Interviewer: The target, an ABM domain-containing protein from Streptomycetaceae, reads: MLRTVLEMRVHEGREDEFRATWLETARAAALLPGCAGQTLLRDPHDPHLHLIMADWADRASLEAFRNSPQRAELSARLETFRASARRRVLETVAHIPARPTEER

The starting nanobody reads: QVQLQESGGGLVQPGGSLRLSCAASGSIDSLDFIGWYRQVPGKERELVATIARNGSTNFADSARGRFTISRGNAKNTVYLQMNNLKPEDTAVYYCWSLDDDEDYRSTWGQGTQVTVSS

Modelled complex:
């Protein structure tokens, strides 16, 4: 599983518009095969700093997203709200799942 | 970092055609996307057409069926062929690219004016 992390600094006063635009645009990307979820995070101590984390089943799924019109639209729409962005692609090398809630 | 230069804008009558060119300072084969946006004064830039690295194309609904986008063969050039132009196509047209290796940052050309008027 691969995880992409997009760190960005959102312009002051544009945070609500950014979140709304991301929600609108990212829903289409979430329908792509192999997308395992997307999360928008904000630093509580620096509210301009945001992270988008996305999980991909494999490299083929990530490459399909990279070439998708959904990615093009997401990138172009979000650019006006952010001063900077930096992306990382990481591989999952270990995972300890939460203890499942058991039902009898 | 690639630099983009547009050309081919101008004045054309309704129903006419125009071909915009975008010359990149380097190879466009490694770009994640290259394409065209347009802007009417007082409005936000809107997508017109894009080509992804794998060659797939995407068009705005307003452009679909009238516009085509292509890469030049031996050149670092992208073309937007605009047919059956309408007054509402009047805008500044910007070449746009995205390269993941440039800290996920877009590159924009300076724009070329397209005016559709009788």
């Amino acid at each position: 599983m691969l995880r992409t992390v997009l760190e960005m600094r959102v312009h002051e006063g544009r945070e609500d518009e950014f979140r709304a635009t991301w929600l609108e645009t990212a829903r289409a990307a979430a329908l792509l095969p192999g997308c395992a979820g997307q999360t928008l995070l904000r630093d509580p101590h620096d509210p301009h700093l945001h992270l988008i984390m996305a999980d991909w089943a494999d490299r083929a799924s990530l490459e399909a997203f990279r070439n998708s019109p959904q990615r093009a639209e997401l990138s172009a729409r979000l650019e006006t709200f952010r001063a900077s962005a930096r992306r990382r692609v990481l591989e999952t090398v270990a995972h300890i799942p939460a203890r499942p809630t058991e039902e009898r | 970092q690639v630099q983009l230069q547009e050309s081919g804008g101008g004045l054309v009558q309704p129903g006419g055609s125009l071909r915009l060119s975008c010359a990149a300072s380097g190879s466009i084969d490694s770009l994640d996307f290259i394409g065209w946006y347009r802007q009417v004064p007082g409005k936000e830039r809107e997508l017109v057409a894009t080509i992804a690295r794998n060659g797939s194309t995407n068009f705005a609904d307003s452009a679909r069926g009238r516009f085509t986008i292509s890469r030049g063969n031996a050149k670092n050039t992208v073309y937007l062929q605009m047919n059956n132009l309408k007054p509402e196509d009047t805008a500044v047209y910007y070449c746009w690219s995205l390269d993941d290796d440039e800290d996920y940052r877009s590159t924009w050309g300076q724009g070329t004016q397209v005016t559709v008027s009788s």

With each chain numbered sequentially, without antibody numbering, where do they meet?

Designer: On the target's helical stretch from R66 to E79 and neighboring strand residues, including L6, A85 and R87. All three nanobody CDR loops take part, with some framework. Structures and outcomes here are computed rather than measured, each effect resting on how a model rates the predicted interface.

Interviewer: Take N54→G with S106→D. The binder's N54, in CDR2, makes a backbone hydrogen bond with target N67, and its S106, in CDR3, hydrogen-bonds to target E79.

Designer: This candidate scores below the parent sequence, our best so far, and has no reliable pose. Aspartate may repel E79, while glycine leaves nothing to rest against N67.

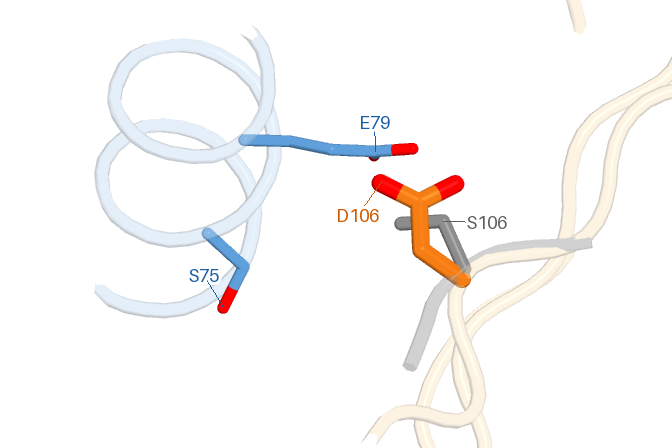
S106→D overlaid on the parent's pose near S75 and E79, with the old side chain gray, the new orange and target residues blue. Dashes in these pictures mark polar contacts in a single prediction; the text follows the consensus of the predictions, so the two can differ.

Interviewer: What about F33→W with S106→L? F33, in CDR1, lies against target R66, N67, S68, R71 and A72.

Designer: Predicted affinity is lower, and the placement is uncertain. Tryptophan may crowd the helix, and leucine cannot keep serine's hydrogen bond to E79.

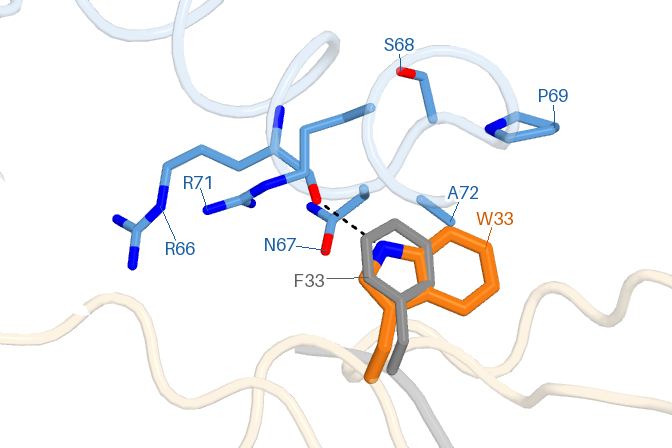
F33→W beside target R66, N67, R71 and A72.

Interviewer: And F33→T with D100→A? D100, in CDR3, forms salt bridges with target R66, R71 and R87.

Designer: The pair is computed to be strongly unfavorable, with no dependable pose. Alanine cannot balance those arginines, a plausible cause, though the ring at 33 goes too.

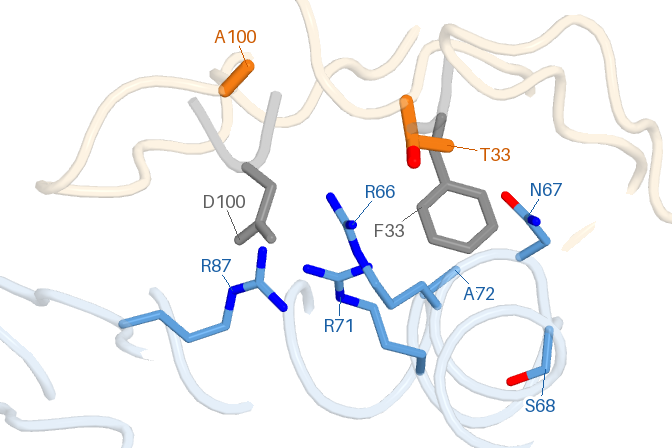
F33→T and D100→A with target R66, R71 and R87.

Interviewer: Suppose D100→Q comes with A52→E, where CDR2's alanine touches target N67.

Designer: That scores far below the parent, and docking is unresolved. Glutamine is polar but neutral, so it forms no salt bridges. Glutamate may also be too large at 52.

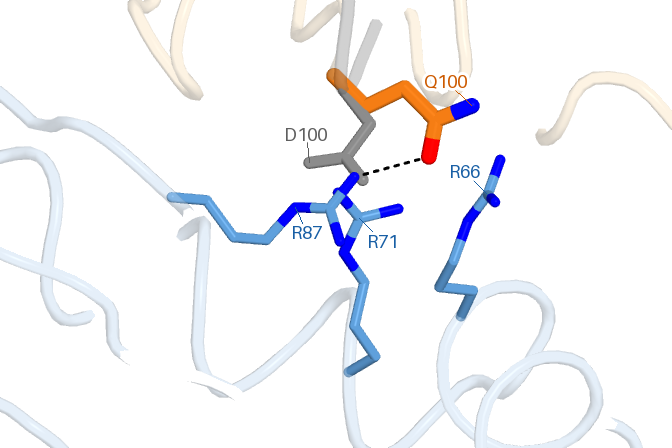
D100→Q among target R66, R71 and R87.

Interviewer: In CDR3, consider D103→E and Y104→I. D103 grazes target A85. Y104 contacts L6, R82, A85 and R87 and hydrogen-bonds to S75.

Designer: Predicted affinity is higher, so both swaps enter the parent sequence. E103 only brushes target S84 to R86. I104 keeps L6, A85 and R87, gives up R82 and S75, and gains a backbone-to-backbone hydrogen bond with A85. A compact hydrophobic side chain may let the loop settle against the strand, though neither swap is tested alone.

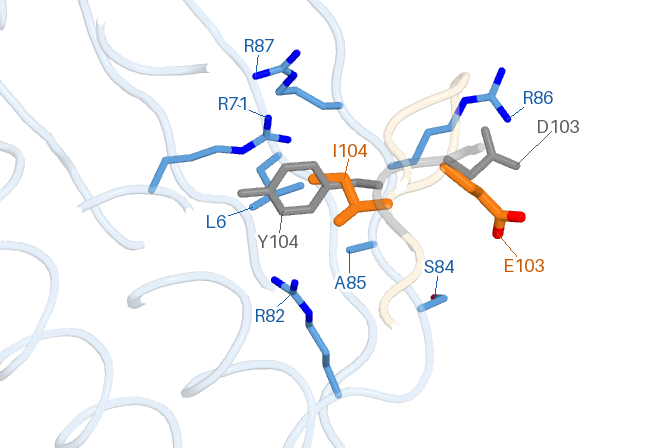
Y104→I and D103→E near target L6, A85, R86 and R87.

Interviewer: How about N54→T with L98→F? N54 meets target N67, and CDR3's L98 now rests on R71 and S75.

Designer: It scores well below the parent, without a trustworthy pose. A ring may not fit against the helix at 98, or branched threonine may disturb the N67 contact.

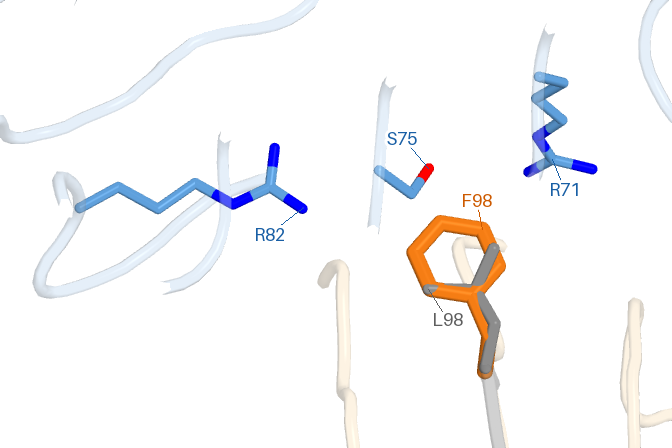
L98→F beside target R71, S75 and R82.

Interviewer: What of F33→V and S106→K, at the contacts with the target's R66 to A72 stretch and with E79?

Designer: Predicted affinity is much lower. Lysine could in principle pair with E79, but no clear pose emerges to show it. Its length, or valine's shorter reach, might be responsible.

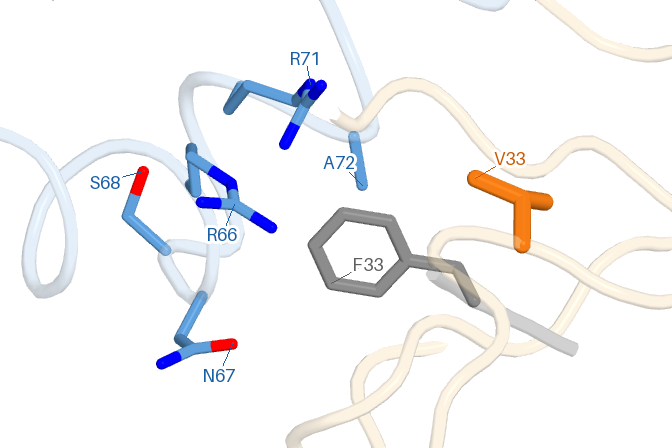
F33→V near target R66, N67, R71 and A72.

Interviewer: Then W96→D with S106→Q? CDR3's W96 covers target A72 and A76, while S106 bonds to E79.

Designer: This is computed to be very unfavorable, and the binder has no settled position. Replacing a large ring with a charge beside two alanines probably sacrifices hydrophobic contact. Glutamine's share is unknown.

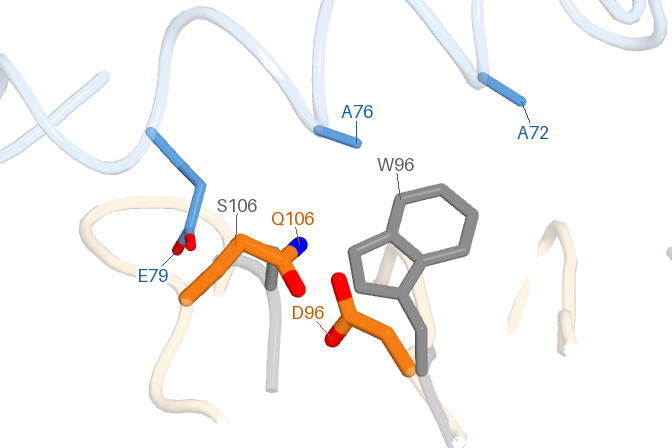
W96→D and S106→Q overlaid on the parent's pose by target A72, A76 and E79.

Interviewer: Take W96→F, over those same alanines, with D32→W. CDR1's D32 forms salt bridges with target R66 and R71.

Designer: The candidate scores far below the parent and has no credible pose. Phenylalanine stays aromatic, so I suspect the lost charge and added bulk at 32, without being able to separate the swaps.

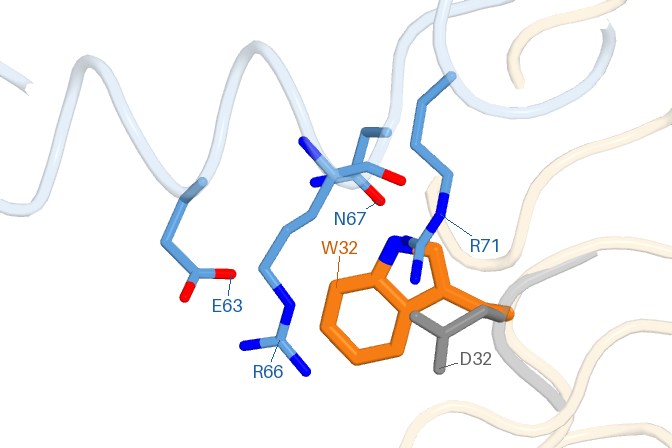
D32→W near target E63, R66, N67 and R71.

Interviewer: What happens with F33→L and L98→G, whose old side chains both touch target R71?

Designer: Predicted affinity is sharply lower, with the arrangement left uncertain. Glycine removes the side chain lying on R71 and S75 and may loosen CDR3. The pair says little about leucine at 33 alone.

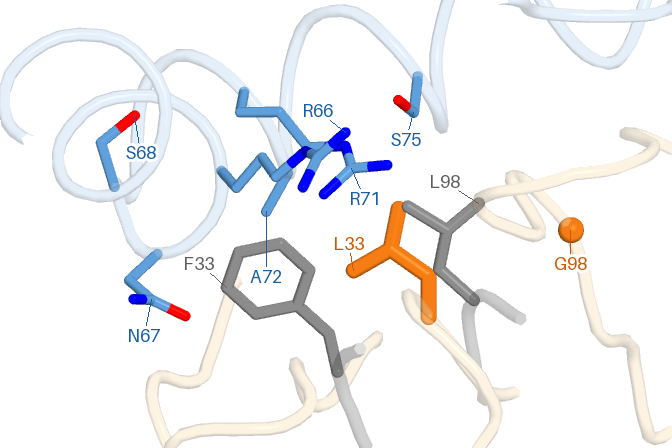
F33→L and L98→G near target N67, R71, A72 and S75.

Interviewer: And N54→D with S106→N, the binder's hydrogen-bonding partners for target N67 and E79?

Designer: This scores above the parent, and both are carried forward. D54, close to asparagine in shape, keeps the N67 contacts. N106 hydrogen-bonds to S75 while lying against E79, and framework L47 gains contact with target E73. Short polar groups seem to suit both spots, but the gain belongs to the pair.

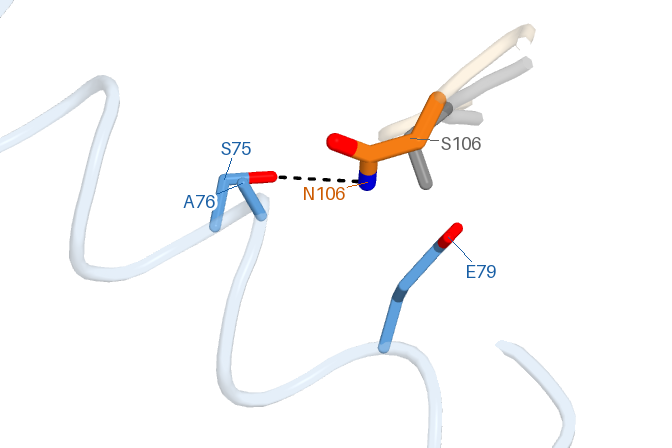
S106→N beside target S75, A76 and E79.

Interviewer: How do D32→S and L98→Y fare? D32 pairs with target R66 and R71, and L98 touches R71 and S75.

Designer: They are computed to be highly unfavorable, yielding no firm pose. Serine gives up the salt bridges, and tyrosine may crowd the helix as phenylalanine might have.

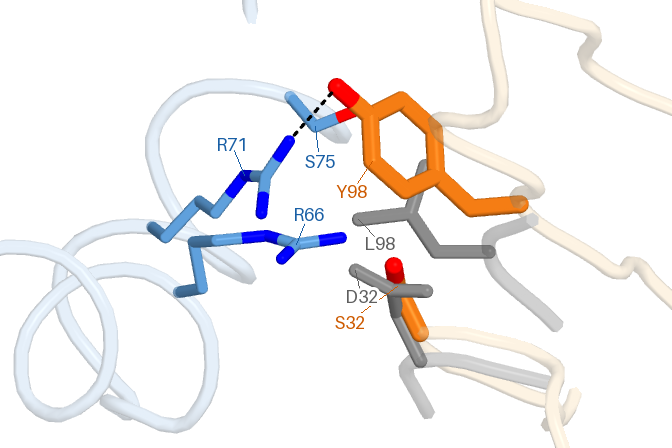
L98→Y and D32→S with target R66, R71 and S75.

Interviewer: Consider D54→T, at the target N67 contact, with L98→G, at R71 and S75.

Designer: Predicted affinity is far lower, and the pose is indeterminate. Each replacement has already appeared in an unfavorable pair, so either could be responsible.

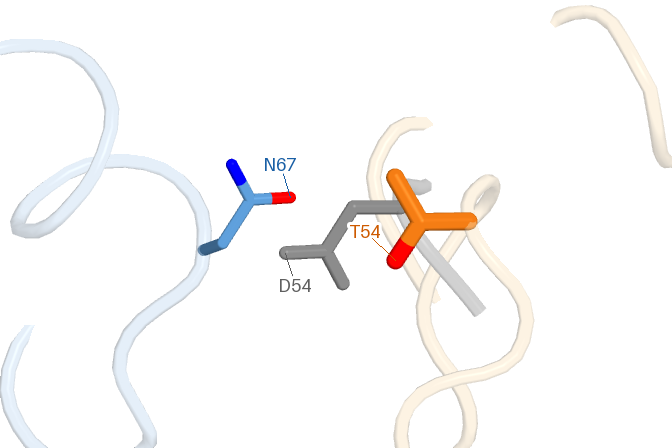
D54→T overlaid on the parent's pose next to target N67.

Interviewer: What about F33→G with S56→G? F33 now touches target R66, N67, S68 and A72, and CDR2's S56 grazes N67.

Designer: It scores below the parent. Neither glycine holds a steady contact. Binder Y37 gains a hydrogen bond to A72's backbone and R53 a backbone bond with N67, but Y37 and L47 both lose E73. Emptying position 33 may let the binder shift.

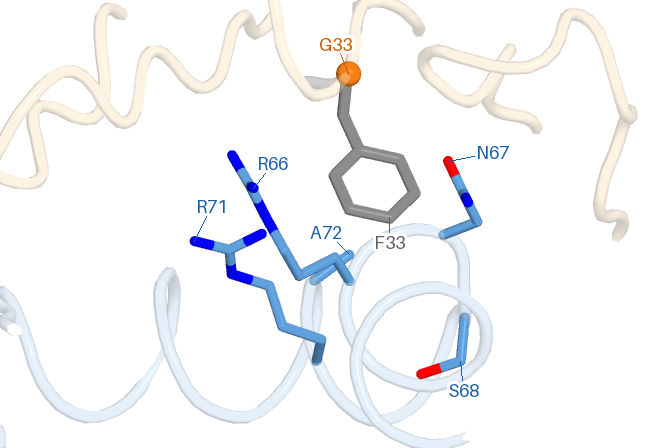
F33→G near target R66, N67, S68 and A72.

Interviewer: And F33→L at that same spot, with N58→W, where CDR2's asparagine touches target P69?

Designer: The combination is computed to be favorable and becomes the parent sequence. L33 touches just N67 and A72, while W58 and now L47 lie against P69. D54 trades its backbone bond and close contact with N67 for another hydrogen bond to it, and W96 loses A76. Aromatic rings often stack well on proline, which may explain the gain. Leucine's acceptance here also points to L98→G in their earlier pairing.

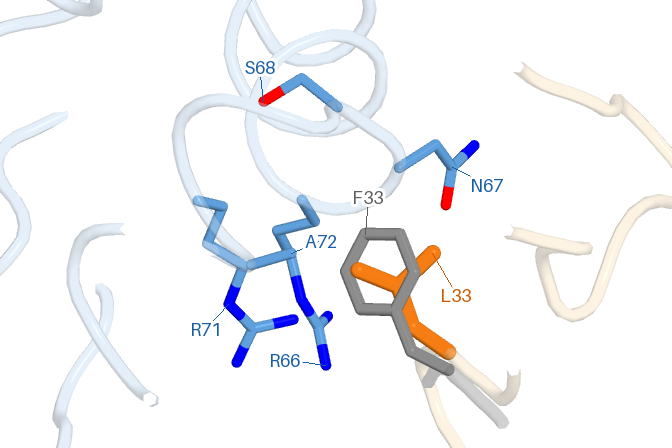
F33→L near target N67, R71 and A72.

Interviewer: Suppose L98→A comes with I104→V. L98 touches target R71 and S75, while I104 touches L6 and A85 and bonds to A85's backbone.

Designer: Predicted affinity is lower. A98 hardly reaches R71, and V104 keeps the backbone bond and picks up R86 but loses L6. New hydrogen bonds, from binder Y37 to A72's backbone and between the E102 and target R87 backbones, apparently cannot repay the lost hydrophobic contact.

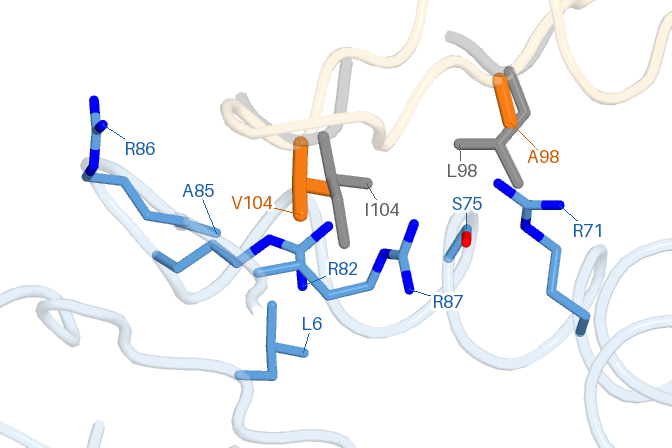
I104→V and L98→A near target L6, R71, S75 and A85.

Interviewer: What of W58→I, on target P69, with D100→W, at the salt bridges to R66, R71 and R87?

Designer: That scores far below the parent, with no convincing pose. As in the other candidates that replace D100, losing the charge is a likely cause, though the ring on P69 also goes.

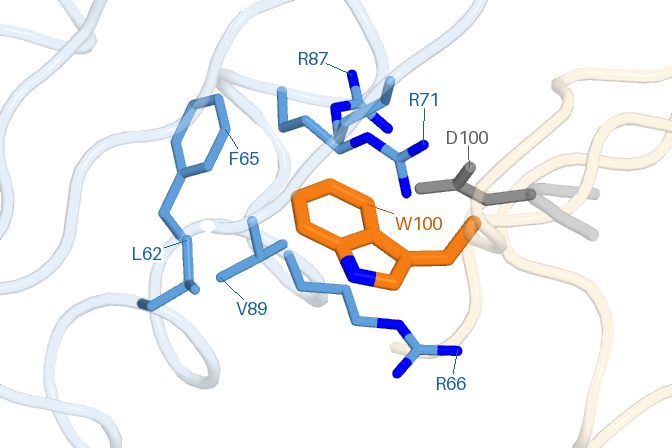
D100→W near target F65, R66, R71 and R87.

Interviewer: Which design comes out best overall?

Designer: The one carrying F33→L, N54→D, N58→W, D103→E, Y104→I and S106→N. It scores far above the start, with a moderately confident predicted interface. There, E103 forms a salt bridge with target R86, N106 hydrogen-bonds to S75 and E79, and framework W108 meets A76 and E79.

Its sequence is: QVQLQESGGGLVQPGGSLRLSCAASGSIDSLDLIGWYRQVPGKERELVATIARDGSTWFADSARGRFTISRGNAKNTVYLQMNNLKPEDTAVYYCWSLDDDEEIRNTWGQGTQVTVSS

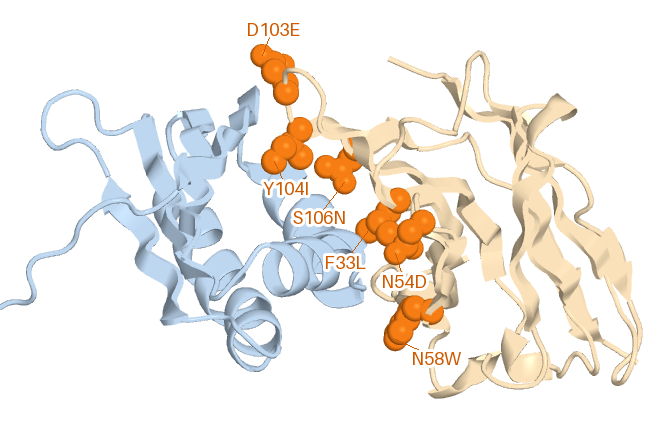
The final complex, target pale blue and binder pale orange, with side chains that differ from the start as orange spheres.

Interviewer: So what does this target want from a binder?

Designer: The predictions favor acidic residues at binder positions 32 and 100, facing target R66, R71 and R87. They favor hydrophobic cover along the helix, with leucine at 33 and 98, tryptophan at 96 over A72 and tryptophan at 58 on P69. Isoleucine at 104 reaches L6 while its backbone pairs with A85. Short polar side chains complete the interface, aspartate at 54 for N67 and asparagine at 106 for S75 and E79.

Since the swaps all come in pairs, each preference is an inference. The predictions argue against neutralizing 32 or 100, shrinking L98 or making it aromatic, stripping the side chain from 33, and placing a charge at 96 or 106.